# Designing a minibinder for a Streptomyces DUF3152 protein

The surface our binder covers has an exposed β-strand, neighbouring helices and a loop that carries a tryptophan. It belongs to a DUF3152 domain-containing protein from Streptomyces, and the binder is an 81-residue miniprotein.

Target sequence: MGHGGVRTFERVSSGHADFVITLASPGTTAAWCAKSGLDTTEDNVSCDSASTERVMINAYRWAQGAKTFGDDKMHSYRQMLINHEVGHRLGHNHEICSKQGALAPVMMQQTKFLSTDGATCRANAWPFPKG

Starting binder: LHKLKYFLWIFNSLDEPGVIVPNFLKPYNSKKEAYEALKKDPYIREDMREFKRYYGDVEVDIEEMENKEDEISAKVKLRKR

Folding the sequences together gives this model.
């Protein structure tokens, strides 16, 4: 377990917030993401709507899950969606599977595939599996 | 419509790396139902177990807030170290 991060998160009920995480319908997600130049409509994906300081989680994906995680791992997939998009909010870009059989970085796109350039990772929802 | 509902938040706010956000966003009609879900719902028990596995501890809060039809939001404040 590493202490490489320099920030922690606090949920607040009122007052100042640095950003908002919103679970919303595909249409509402698309509207917010489009304000930051992101098109989520073709695949009903989530996004970090940077110009609005809002992380959007698409309810379609939240409900559907992903085959890469398996039907019995809906909880883990939902956690990956949140952590991945918040990672974008924190300035992190997509990563790849760098080693056969390793845990995928949370910033790897994991909804459709777990493979990159011939290596296949295991699905992973957590932001610092060994990085 | 300004219905108030009870939202169960499961999170970790310790000074550890990573991203911790509520992962159960479905509201309840009463605090009692939220507490019963915390004790009995298999989905929530798995969530608690995974948080404990990765962070050693977990925080739970039940908040009464406006239940919007199309969305639910969590406000997040970032803190250094």
């Amino acid at each position: 377990m590493g202490h490489g991060g320099v920030r922690t998160f606090e949920r607040v009920s009122s007052g100042h917030a640095d950003f908002v995480i919103t679970l919303a319908s595909p249409g509402t997600t698309a509207a917010w993401c489009a304000k930051s130049g992101l098109d989520t409509t073709e695949d009903n994906v989530s996004c970090d709507s940077a110009s609005t300081e809002r992380v959007m989680i698409n309810a379609y994906r939240w409900a559907q899950g992903a085959k890469t995680f398996g039907d019995d791992k809906m909880h883990s997939y939902r956690q990956m969606l949140i952590n991945h998009e918040v990672g974008h909010r924190l300035g992190h870009n997509h990563e790849i599977c760098s080693k056969q059989g390793a845990l995928a970085p949370v910033m790897m796109q994991q909804t459709k595939f777990l493979s990159t350039d011939g290596a296949t990772c295991r699905a992973n929802a957590w932001p610092f599996p060994k990085g | 419509l300004h219905k108030l509902k009870y939202f169960l938040w499961i999170f970790n706010s310790l000074d550890e790396p990573g991203v911790i956000v509520p992962n159960f966003l479905k509201p309840y009609n009463s605090k009692k139902e939220a507490y019963e879900a915390l004790k009995k719902d298999p989905y929530i028990r798995e969530d608690m177990r995974e948080f404990k596995r990765y962070y050693g501890d977990v925080e739970v809060d039940i908040e009464e807030m406006e239940n919007k039809e199309d969305e639910i939001s969590a406000k997040v404040k970032l803190r250094k170290r």

At the outset, binder strand 5 pairs with the target strand through backbone hydrogen bonds, while binder helix 2 lies against target H75 and W126. All structures and binding effects here are computed, and none is measured.

Each mutant is built on the current lead, initially the starting binder, and its mutations are kept only if it becomes the new lead. Target residues are always labelled as such, and all others belong to the binder.

## The binder's tail and strand 2

We begin with D47->S, L78->N and R79->Y. D47 hydrogen-bonds to target H75, L78 rests on target F9, D18, F19 and L90, and R79 forms a salt bridge with target E10. Predicted binding under these mutations is essentially preserved. N78 loses target F19 and L90, but Y79 hydrogen-bonds to target E10, and E50 takes over the bond to target H75. The gains may offset the losses.

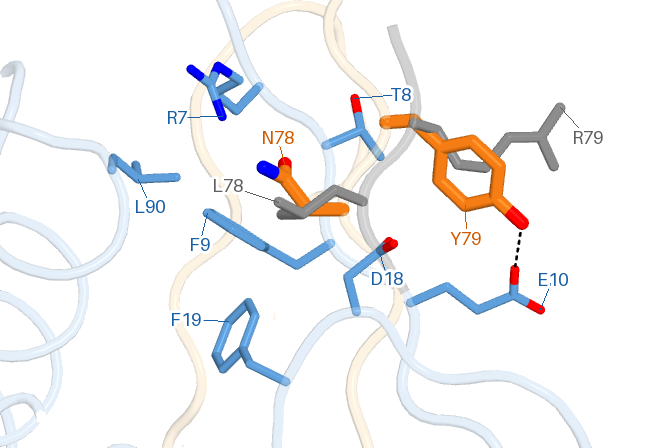
L78->N and R79->Y near target F9, E10 and F19, with old side chains gray, new ones orange and target residues blue. Here and below, any dashes link polar atoms that lie close in one sampled model; the text goes by what most predictions agree on, which may be fewer bonds.

Next come F24->L and Y43->L. F24 has no consistent partner, and Y43 lies against target H75 and R78. Placed in the current lead, the pair leaves modelled binding about where it was. L24 reaches target R11 and L43 keeps target H75, so neither ring seems essential in this pose.

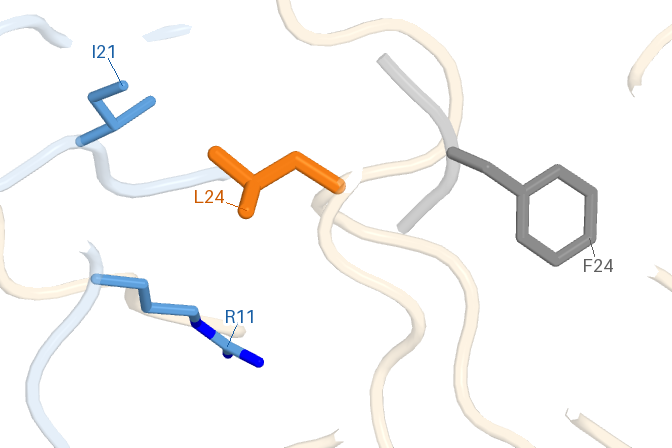
F24->L near target R11 and I21, with the old binder overlaid on the new pose.

Now take W9->L, P22->I and Y43->L. W9 leans on target R11, P22 grazes target R11 and I82, and Y43 meets target H75 and R78. Under this mutant, interaction with the target is predicted to be strongly favoured, and it becomes the current lead.

The binder shifts, giving up its salt bridges to target R11. L9 has no lasting contact, L43 keeps target H75, and V21 reaches target W126 and P127. I22 nestles against target I21 and I82 and makes a backbone hydrogen bond to target N83. Unlike proline, isoleucine has a backbone NH to donate, which may help, though this mutant cannot apportion the credit.

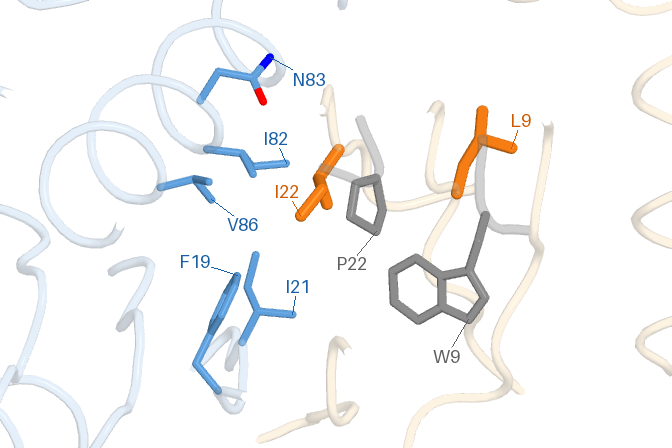
P22->I and W9->L near target I21, I82 and N83, with the old binder overlaid on the new pose.

The next mutant carries F24->Y, L43->S and A74->K. F24 now sits among target I21, L23, I57, W62 and I82. L43 touches target H75, and A74 pairs with the backbone of target I21. The model says these mutations weaken the interface. S43 and K74 keep their partners, but Y24 leaves the hydrophobic cluster and hydrogen-bonds to target H75. Its hydroxyl may be poorly suited to that nonpolar site.

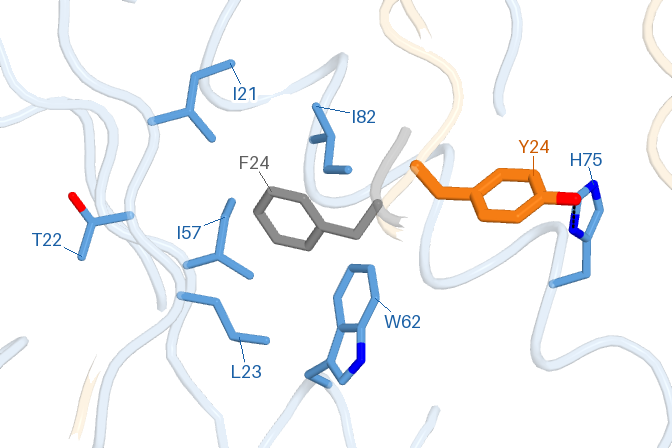
F24->Y near target I21, W62, H75 and I82.

## Helix 2 and the paired strands

Consider Y55->F and S73->D. Y55 lies on target W126 and P127 and hydrogen-bonds to the latter's backbone, while S73 touches target T22. Predicted binding is severely impaired, and the model cannot place the binder reliably. Either the lost hydroxyl or the new charge beside the paired strands could be responsible.

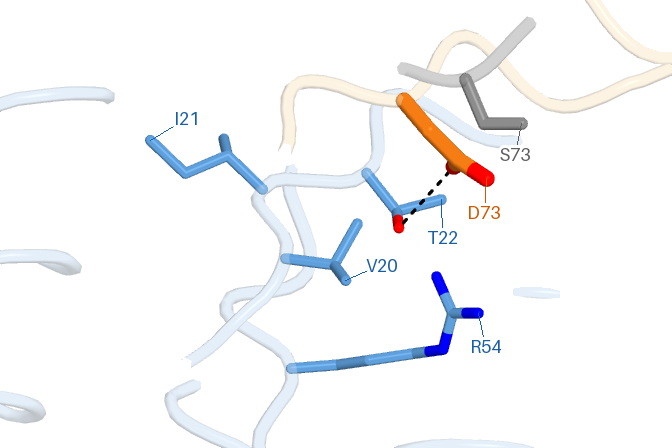
S73->D near target V20, T22 and R54.

Then come N23->H, I44->F and Y54->R. N23 touches target Q79, I44 brushes target H75, and Y54 spans target W126, P129 and K130. These mutations leave computed binding roughly unchanged. H23 hydrogen-bonds to target Q79 and reaches target H75, F44 finds no regular partner, and R54 keeps only target W126. These positions appear to allow some variety.

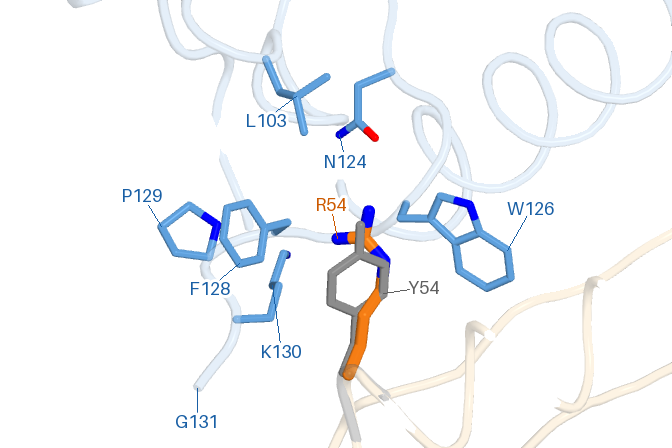
Y54->R near target W126, P129 and K130.

Another mutant combines D70->T, S73->V and L78->R. D70 hydrogen-bonds to target S25 and T28, S73 touches target T22, and L78 covers target F19 and L90. Interaction is expected to be strongly disfavoured, with no dependable bound structure. A carboxylate is removed and a charge replaces a hydrophobic contact, but the culprit remains uncertain.

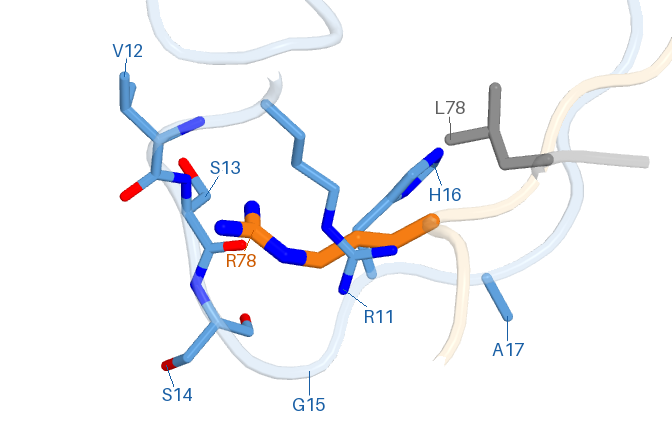
L78->R near target R11, V12 and A17, with the mutant overlaid on the earlier design's pose.

We turn to P17->E, I22->K and V76->L. P17 has no regular partner, I22 sits on target I21 and I82, and V76 on target F19 and I21. The model says the interface is greatly weakened, and it offers no trustworthy placement. Burying lysine between isoleucines is plausibly costly, and leucine favours a strand less than valine does.

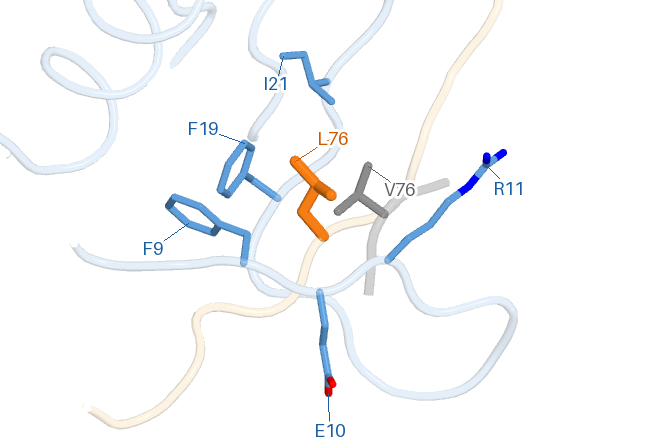
V76->L near target F9, F19 and I21.

I22->P and L43->Y restore two starting residues. I22 contacts target I21, I82 and N83, and L43 touches target H75. Predicted binding is heavily impaired, and the binder's position becomes uncertain. Only W9->L remains from the earlier gain, so that mutation appears insufficient by itself.

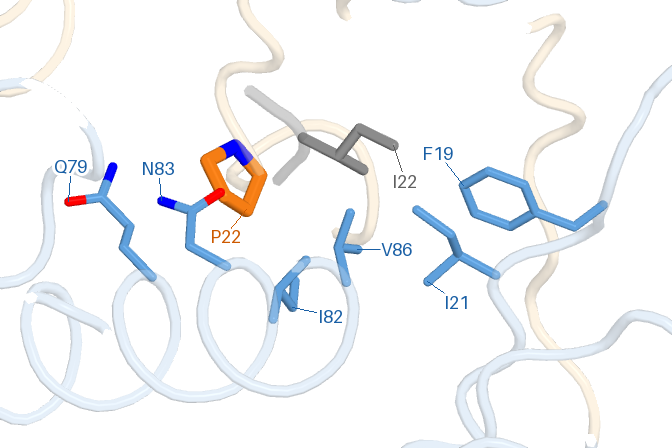
I22->P near target I21, I82 and N83.

Next are F24->Y, G56->A and A74->P. F24 occupies the cluster around target W62, G56 has no consistent contact, and A74 pairs with target I21. Together they shift modelled binding very unfavourably, leaving no credible complex. Proline lacks the NH used in strand pairing, which may compound the effect of a hydroxyl at position 24.

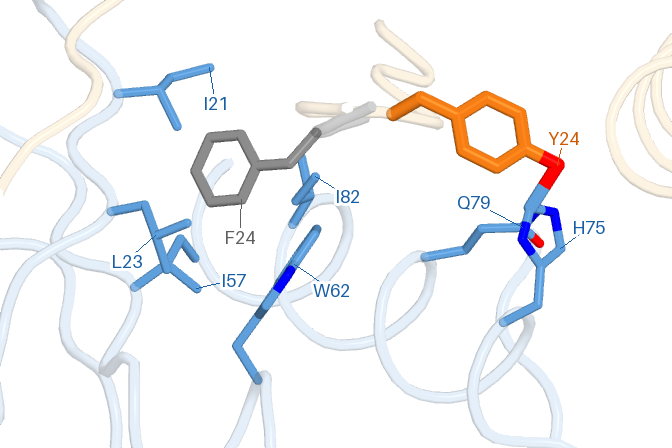
F24->Y near target L23, I57, W62 and I82.

## Along strand 5

Take L43->Y with V76->Y. L43 touches target H75, and V76 lies on target F19 and I21. Under this mutant, interaction is predicted to be strongly disfavoured. Y43 keeps its partner and Y76 adds target F9 and R11, but the binder moves, and E71 and K75 lose contacts with target A24 and D18. The larger rings may force a poorer overall fit.

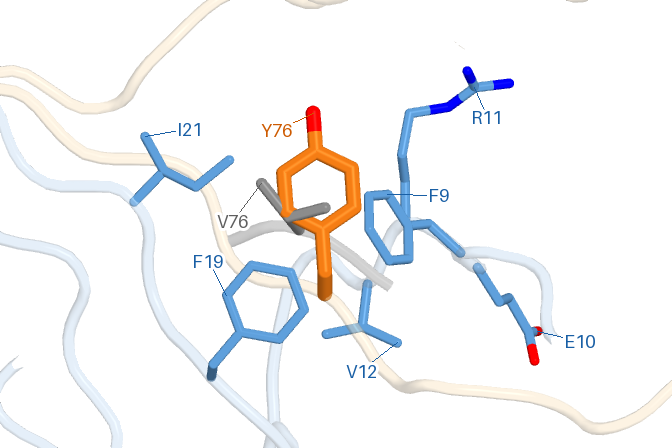
V76->Y near target F9, R11, F19 and I21.

Now consider E16->S and D70->F. E16 has no lasting contact, whereas D70 hydrogen-bonds to target S25 and T28. The model says the pair greatly weakens the interface, and it cannot settle on a bound arrangement. D70->F is the likelier cause, since a phenyl ring cannot replace a carboxylate's bonds to hydroxyl groups.

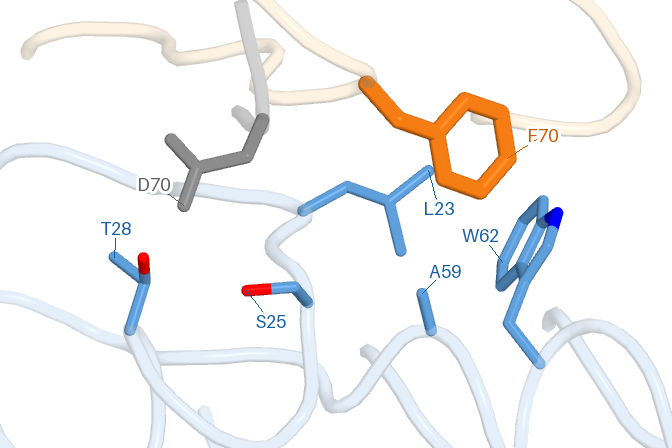
D70->F near target S25 and T28, with the mutant overlaid on the earlier design's pose.

The following mutant has I72->T, A74->Y and L78->K. I72 pairs with and rests on target L23, A74 pairs with target I21, and L78 covers target F19 and L90. Computed binding is badly impaired. T72 and Y74 keep their backbone bonds and Y74 reaches target R11, but T72 loses its packing and K78 moves to target D18. Since a mutant with N78 was tolerated in the starting binder, the cost may lie in the combined hydrophobic losses or the new pose.

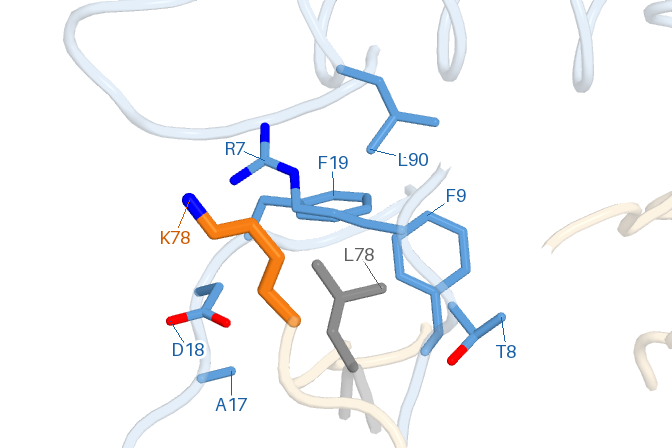
L78->K near target D18, F19 and L90.

Next we have D47->V, E50->D and S73->N. D47 hydrogen-bonds to target H75, both D47 and E50 touch target W126, and S73 touches target T22. In the current lead, these shift predicted binding unfavourably. V47 and D50 keep target W126, and N73 hydrogen-bonds to target T22 and R54. However, the binder moves, V47 lacks the bond to target H75, and F24 leaves target I82. The new polar contacts apparently do not compensate.

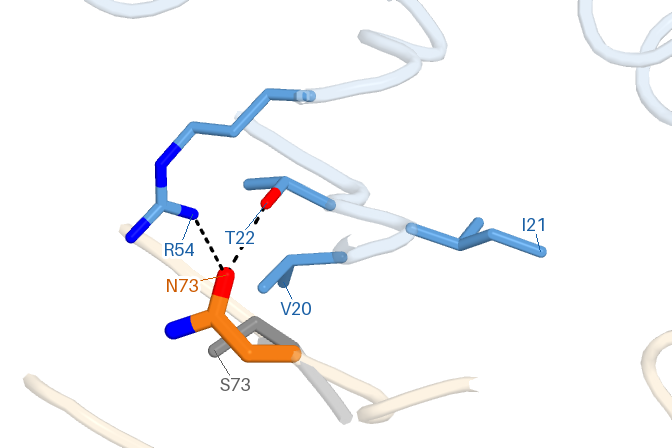
S73->N near target V20, T22 and R54.

## Strand 2 and its neighbours

Consider V21->Y, I44->H and A74->I. V21 sits against target W126 and P127, I44 grazes target H75, and A74 pairs with target I21. Interaction is expected to be strongly disfavoured. In a shifted pose, Y21 lies on target Q79 instead, H44 has no regular partner, and I74 adds target R11. The ring at position 21 may be too large for the valine's place.

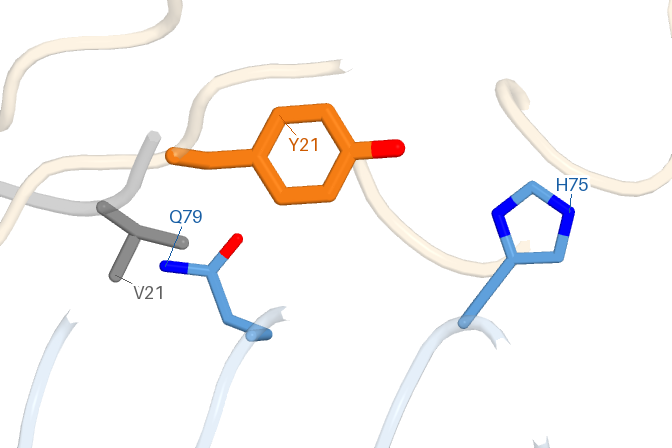
V21->Y near target H75 and Q79, with the old binder overlaid on the new pose.

Here I22->P is joined by N29->K. I22 contacts target I21, I82 and N83, while N29 has no consistent partner. The model says the interface is much weakened. The binder shifts, and P22 lands on target H75 and Q79, without the bond to target N83. As K29 also makes no steady contact, this points to I22 as an anchor.

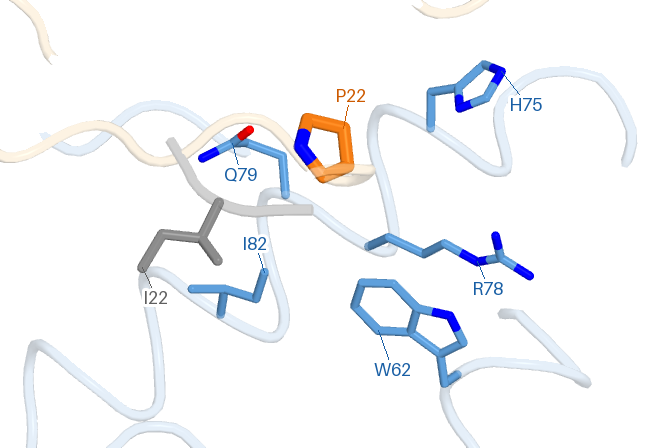
I22->P near target H75, Q79 and I82, with the old binder overlaid on the new pose.

Now take V21->L and E71->M. V21 touches target W126 and P127, and E71 touches target T22 and A24. Predicted binding is largely preserved. L21 keeps target W126 and M71 extends to target T28 and W32, while D70 loses its backbone bond to target S25 and I72 its packing on target L23. The exchange seems roughly even.

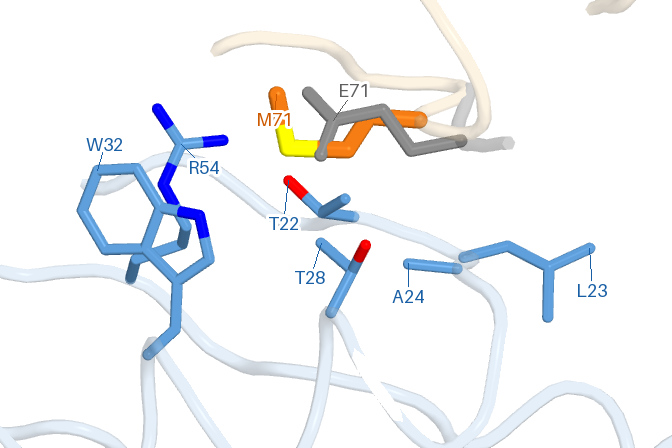
E71->M near target T22, T28 and W32.

Then come V19->S and V21->F. V19 skims target F9, and V21 rests on target W126 and P127. The pair shifts modelled binding very unfavourably. S19 merely brushes target P127, and F21 spreads over target H75, Q79 and W126. The binder moves, separating I22 from target I82 and N83. As with tyrosine, a ring here seems to disturb the fit.

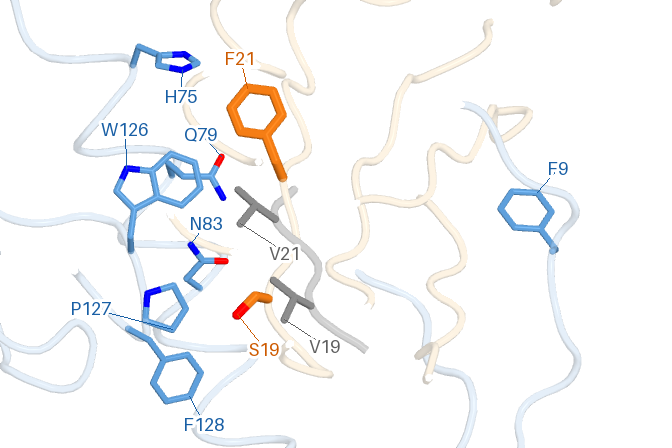
V21->F and V19->S near target H75, Q79 and W126.

Another pair is F24->L and K80->N. F24 sits among target I21, L23, I57, W62 and I82, and K80 has no regular contact. Under this mutant, interaction is predicted to be favoured, and it becomes the current lead. L24 keeps only target W62, N80 has no steady partner, and N23 gains a hydrogen bond to target Q79. The contacts do not fully explain the gain. A smaller residue may let strand 2 settle, although F24->L accompanied no gain in the starting pose.

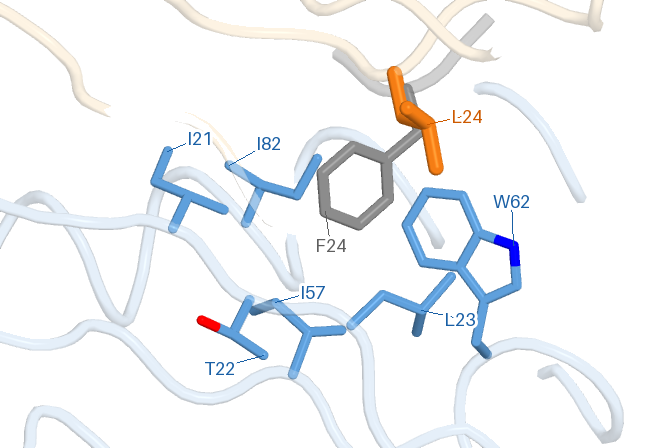
F24->L near target I21, W62 and I82.

## What the target asks of a binder

The best design overall carries W9->L, P22->I, F24->L, Y43->L and K80->N. It is predicted to bind far better than the starting binder, with a confidently modelled interface.

Final binder: LHKLKYFLLIFNSLDEPGVIVINLLKPYNSKKEAYEALKKDPLIREDMREFKRYYGDVEVDIEEMENKEDEISAKVKLRNR

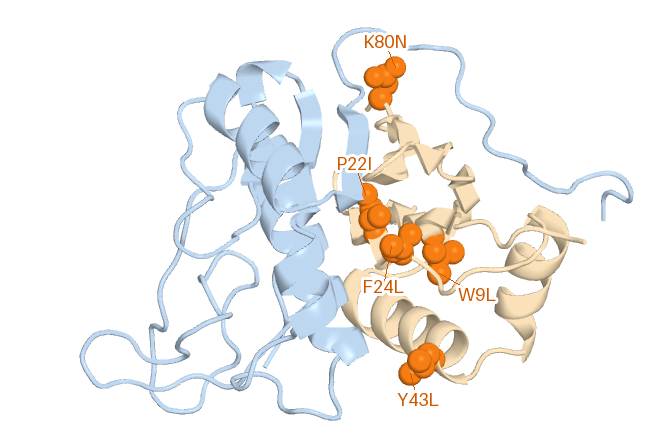
The final complex, with the target pale blue, the binder pale orange and side chains that differ from the start as orange spheres.

The predictions favour a hydrophobic anchor at binder position 22, where isoleucine meets target I21 and I82 and its backbone bonds to target N83. Around it, they favour a modest aliphatic residue at 21, a hydrogen-bonding one at 23 for target Q79, and leucine at 24 against target W62. On helix 2, they favour keeping L43 and D47 at target H75, with Y55 against target W126 and P127.

They also favour intact pairing along strand 5, with D70 facing target S25 and T28, small residues at 73 and 74, and hydrophobic I72, V76 and L78 covering target L23, I21, F19 and L90.

The changes to avoid are proline or lysine at 22, proline in the paired strand, rings at 21, 70 or 76, tyrosine at 24 and positive charge at 78. Every mutant changes several residues, so these are inferences about single positions. Extra contacts alone are a poor guide, because several mutants gain them while their predicted binding falls.